User: Which surface of this bacterial DUF5615 domain-containing protein does the antibody Fv cover?

Target: MKIKLDENMPAGLVKVLGNLGHDVVPVPDEGLGGRGDLEIWEAAQRVGRFLITQDLDFSDVYRYKPGTHNGIMVVRLRSPGRLALLEKVREIFQTEDTSKWRGSFIVLTDRKIRIRTPQAANAEN

Starting Fv: VH: QVQLLQSGAELVRPGASVTLSCKASGYTFTSLIMHWVKQTPVRGLDWIGAFDPFTDEKASNQKVKGRAILTADKSSSTAYMELRSLTSEDSAVYYCTRAGPLFAFDVWGTGTTVTVSS VL: DVLMTQTPLSLPVSLGGQASISCRSSQSLLFFNGNDDLEWYLQKPGQSPKLLIYKASNRFSGVPDRFSGSGSGTDFTLKISRVETEDLGVYYCFQRFGDTSTFGGGTKLEIK

Model: It covers a helical patch around V16, L83 and L86, the charged E87, K88 and E91, and the D110 loop. All structures and binding verdicts here come from computation, not experiment. Antibody residues carry H: (heavy) or L: (light), target residues have no prefix, and numbering is sequential along each chain.

User: I'm curious whether H:A50->I/H:A59->Y/L:F32->V holds the target more firmly.

Model: No, less firmly, by prediction, so the start remains the working design. Both alanines lie by L83, while L:F32 rests against I92, L108 and I113. The candidate cannot be placed reliably, leaving the cause unclear.

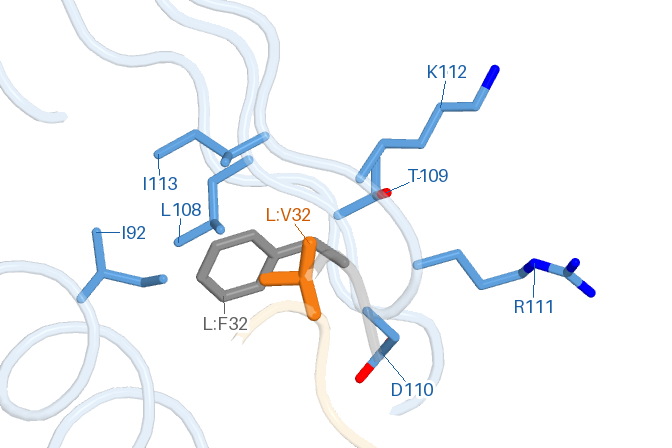
L:F32->V near I92, L108 and I113, with the old side chain gray, the new orange and target residues blue. Here and below, any dashes link polar atoms that lie close in one sampled model; the text counts only contacts that most of the models share.

User: True or false: L:F97->W binds less tightly than the working design.

Model: False; predicted binding is tighter, and the mutation stays. Phenylalanine only grazes R78 and S79. Tryptophan meets L77, A84 and K88 and hydrogen-bonds to the R78 backbone, so its larger ring probably fills unused space.

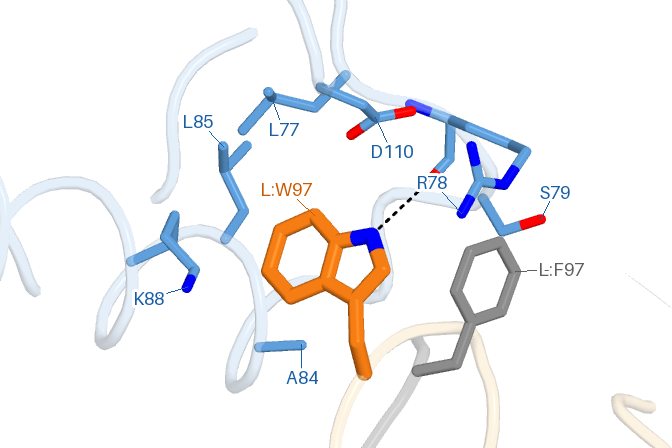
L:F97->W near L77, R78, A84 and K88.

User: Would L:F32->Y disrupt binding?

Model: No, modelled binding looks undisturbed, but the mutation is not adopted. Tyrosine keeps the ring contacts and adds a hydrogen bond to E96, perhaps offset by hydrogen bonds lost elsewhere to E96 and R78.

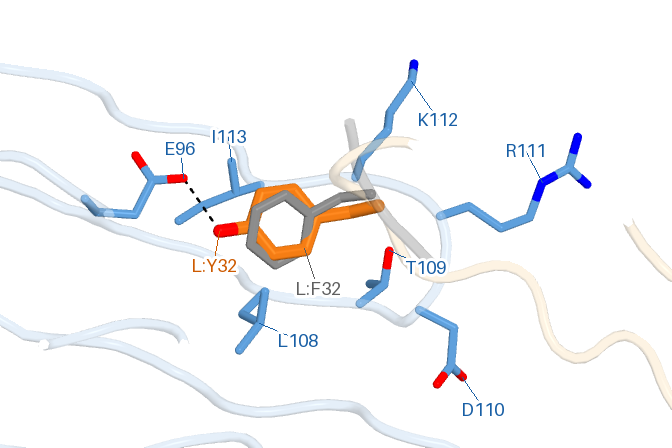
L:F32->Y near E96, D110 and K112.

User: Does H:D52->F give a firmer hold?

Model: Yes, a firmer one is predicted, and it carries forward. Aspartate hardly reaches L83 and L86, whereas phenylalanine packs against both and V16. A nonpolar ring likely suits this greasy patch better than a charge.

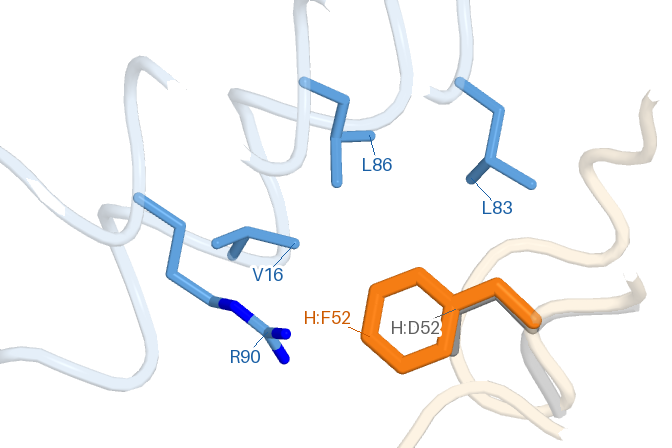
H:D52->F near V16, L83 and L86.

User: True or false: H:T55->H/H:E57->Y/L:L30->K binds less tightly.

Model: True, far less tightly by prediction, so it is dropped. Beforehand, H:T55 touches G12, H:E57 hydrogen-bonds to that residue's backbone, and L:L30 skims D110 and R111. Crowding near G12 is conceivable, but no dependable structure emerges, and no mutation is isolated.

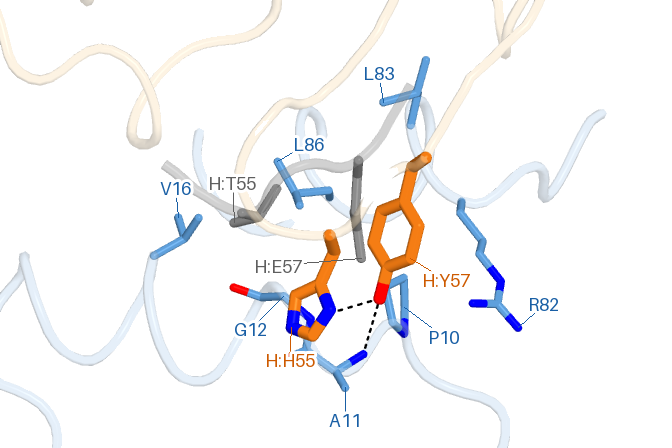
H:T55->H/H:E57->Y near G12, R82 and L86.

User: Would H:F52->Y/H:A99->G/L:Q27->I disrupt binding?

Model: No, computed binding is similar, and the working design stands. Tyrosine retains phenylalanine's contacts with V16, L83 and L86, while the other two positions contribute little contact before or after.

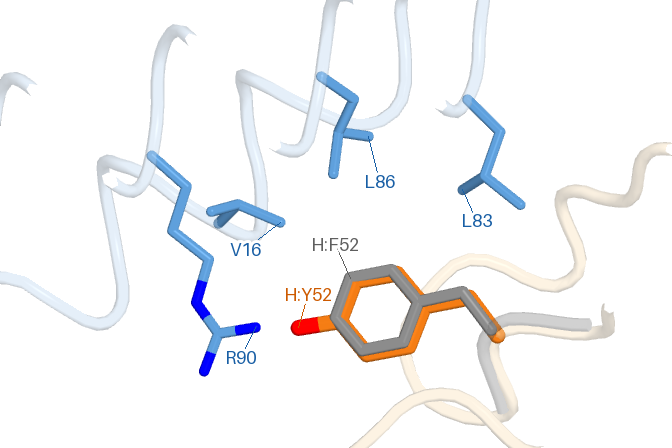
H:F52->Y near V16, L83 and L86.

User: Does H:T55->I leave the target bound more firmly?

Model: No, about as firmly in the model, so threonine stays. Isoleucine extends the G12 contact to K15 and L86, but L:W97 loses L77 and P80, possibly cancelling the gain.

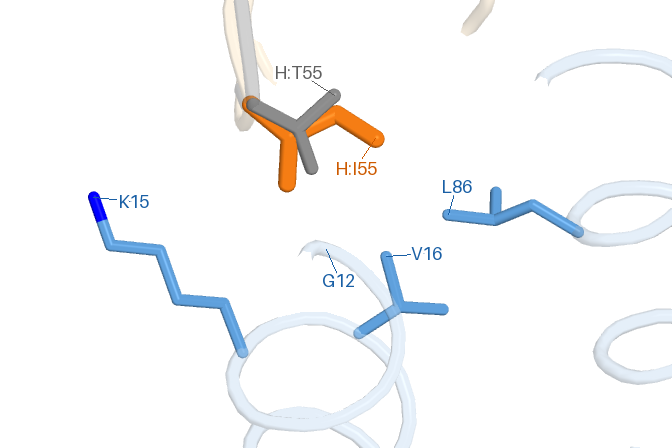
H:T55->I near G12, K15 and L86.

User: True or false: H:T55->V/L:F31->L/L:F32->R binds less tightly.

Model: False; predicted binding is roughly equal, and nothing is kept. Valine adds contact with K15, and arginine forms a salt bridge with E96. In an apparent trade, leucine gives up phenylalanine's contacts with K88 and I92, and L:R96 loses its bridge to E87.

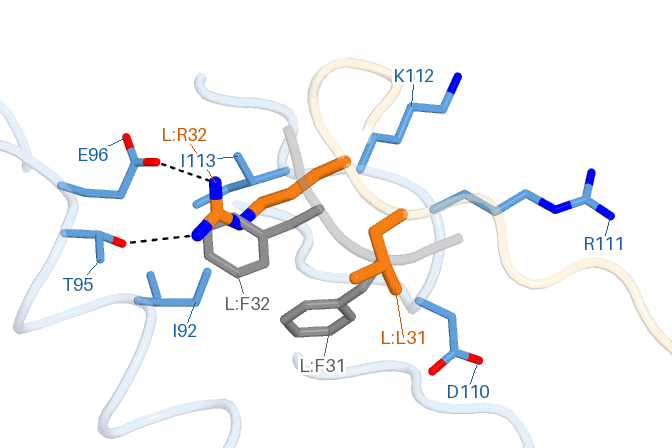
L:F31->L/L:F32->R near I92, E96 and D110.

User: Would H:I33->H disrupt binding?

Model: Yes, severe disruption is predicted, so isoleucine stays. It sits against L83 and E87, where a polar ring may fit poorly, though the candidate's placement is too uncertain to confirm that.

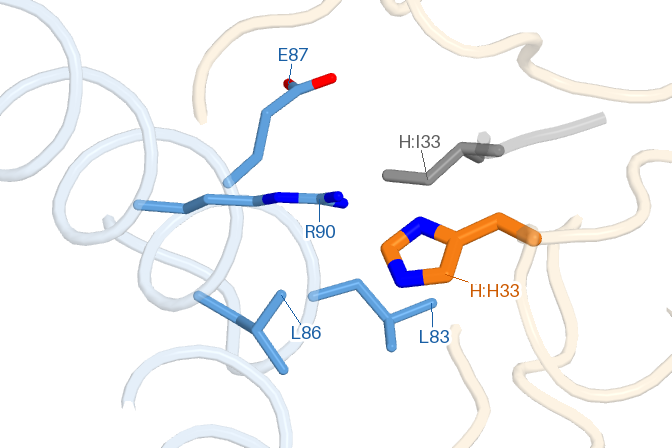
H:I33->H near L83 and E87.

User: I wonder whether H:F54->L binds more firmly.

Model: Yes, by prediction, and it joins the working design. Leucine keeps phenylalanine's contacts with K15 and V16 and loses N19. The contacts alone do not explain the gain.

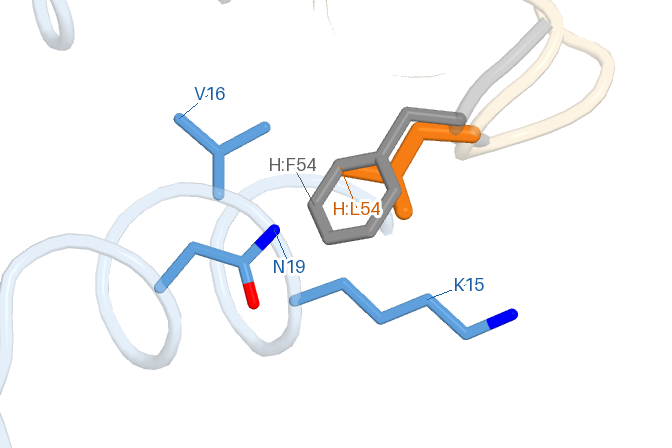
H:F54->L near K15, V16 and N19.

User: True or false: H:L102->G/L:F31->D/L:W97->L binds less tightly.

Model: True, computed binding weakens, and the candidate is discarded. L:D31 trades packing against K88 and D110 for a spot near the likewise negative E91. L:L97 loses tryptophan's hold on L77, A84, K88 and D110. Either could hurt; H:102 has no consistent contact before or after.

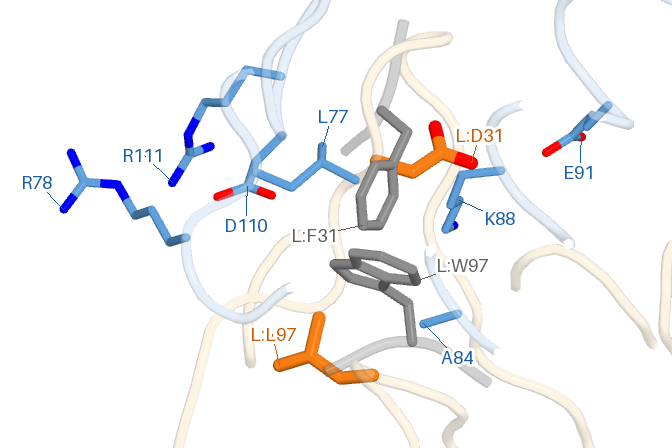
L:F31->D/L:W97->L near K88, E91 and D110.

User: Would L:W97->Y disrupt binding?

Model: No, predicted binding holds level, and tryptophan stays. Tyrosine exchanges L77 and A84 for R78 while keeping the K88 contact and D110 hydrogen bond, suggesting that either ring serves.

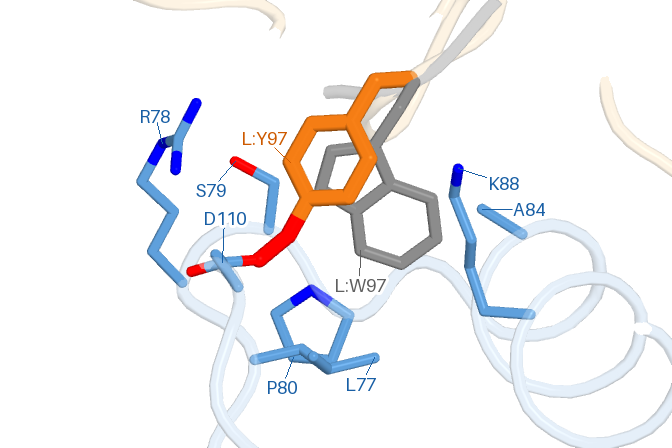
L:W97->Y near R78, K88 and D110.

User: Does H:S31->W/H:E57->D/L:W97->Y hold the target more firmly?

Model: Yes, more firmly in the model, and all three carry forward. H:W31 keeps serine's backbone hydrogen bond to R90 and adds packing against V16, N19, L20 and R90. Either acid at H:57 makes only glancing contact, and L:Y97 repeats its earlier, neutral exchange. The new tryptophan is a plausible contributor, but it is not tested alone.

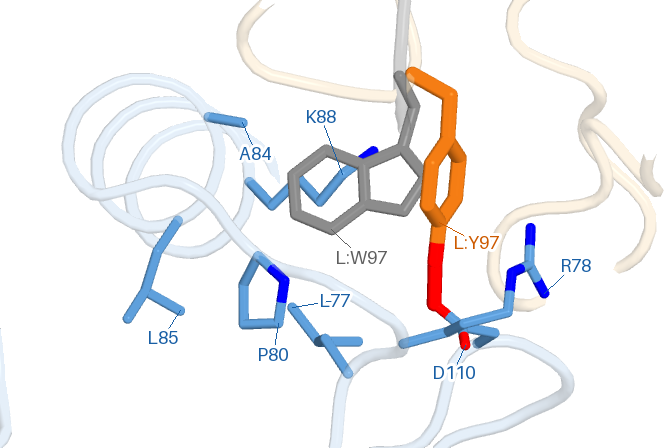
L:W97->Y near L77, R78, K88 and D110.

User: True or false: L:F32->Y binds less tightly on this background.

Model: False; expected binding is again roughly equal, so phenylalanine remains. Tyrosine adds the E96 hydrogen bond and contacts with L108, R111 and I113, without evident benefit.

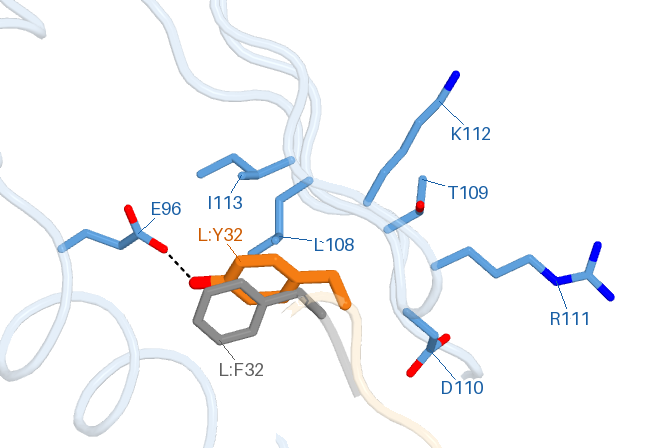
L:F32->Y near E96, L108 and I113.

User: Would L:D99->A disrupt binding?

Model: No, modelled binding looks unchanged, and aspartate stays. It hydrogen-bonds to the backbones of R82, L83 and A84, whereas alanine merely brushes S79 to G81. The contacts leave unexplained why that loss costs so little.

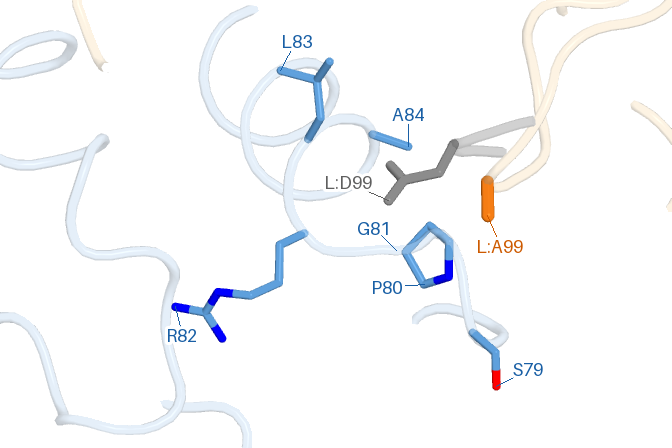
L:D99->A near G81, R82, L83 and A84.

User: Does L:F31->D/L:F32->Y/L:N33->D leave the target bound more firmly?

Model: Yes, firmer binding is predicted, and all three are kept. The loop changes partners. L:31 leaves K88, E91 and I92 for a salt bridge with R111, and L:32 moves from around I92 and E96 to R76, L77 and R78. L:33, previously marginal, forms a salt bridge with R114 and hydrogen bonds to T109 and the R111 backbone. Pairing with arginines may outweigh both aspartates' closeness to D110, though the credit belongs to the combination.

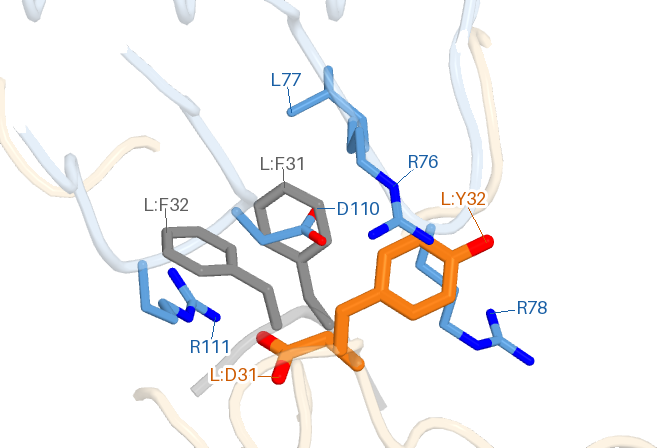
L:F31->D/L:F32->Y near R76, R78, D110 and R111, with the old binder laid onto the new pose.

User: Which design is best overall?

Model: That last candidate, predicted to bind far better than the start, with a confidently modelled interface.

Its sequence: VH: QVQLLQSGAELVRPGASVTLSCKASGYTFTWLIMHWVKQTPVRGLDWIGAFFPLTDDKASNQKVKGRAILTADKSSSTAYMELRSLTSEDSAVYYCTRAGPLFAFDVWGTGTTVTVSS VL: DVLMTQTPLSLPVSLGGQASISCRSSQSLLDYDGNDDLEWYLQKPGQSPKLLIYKASNRFSGVPDRFSGSGSGTDFTLKISRVETEDLGVYYCFQRYGDTSTFGGGTKLEIK

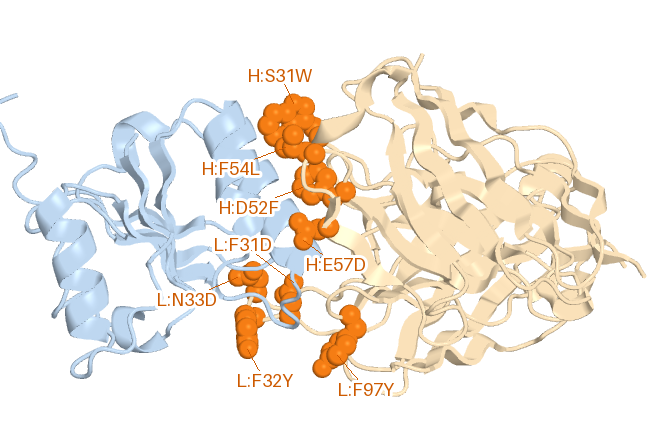
The whole final complex, with the target pale blue, the binder pale orange and side chains that differ from the start as orange spheres.

User: What does this target want from a binder?

Model: The predictions favor nonpolar coverage of the helical patch: an aromatic ring at H:52, leucine at H:54, isoleucine at H:33 and, within its combination, tryptophan at H:31. They favor tryptophan or tyrosine at L:97. Acids at L:31 and L:33, alongside L:Y32, suit R111 and R114, while H:D57 pairs with R82.

They disfavor histidine at H:33 and the combinations that enlarge H:50 and H:59 or put rings at H:55 and H:57. Charge seems to depend on its surroundings, so place acids by the target's arginines and avoid leaving L:D31 beside E91.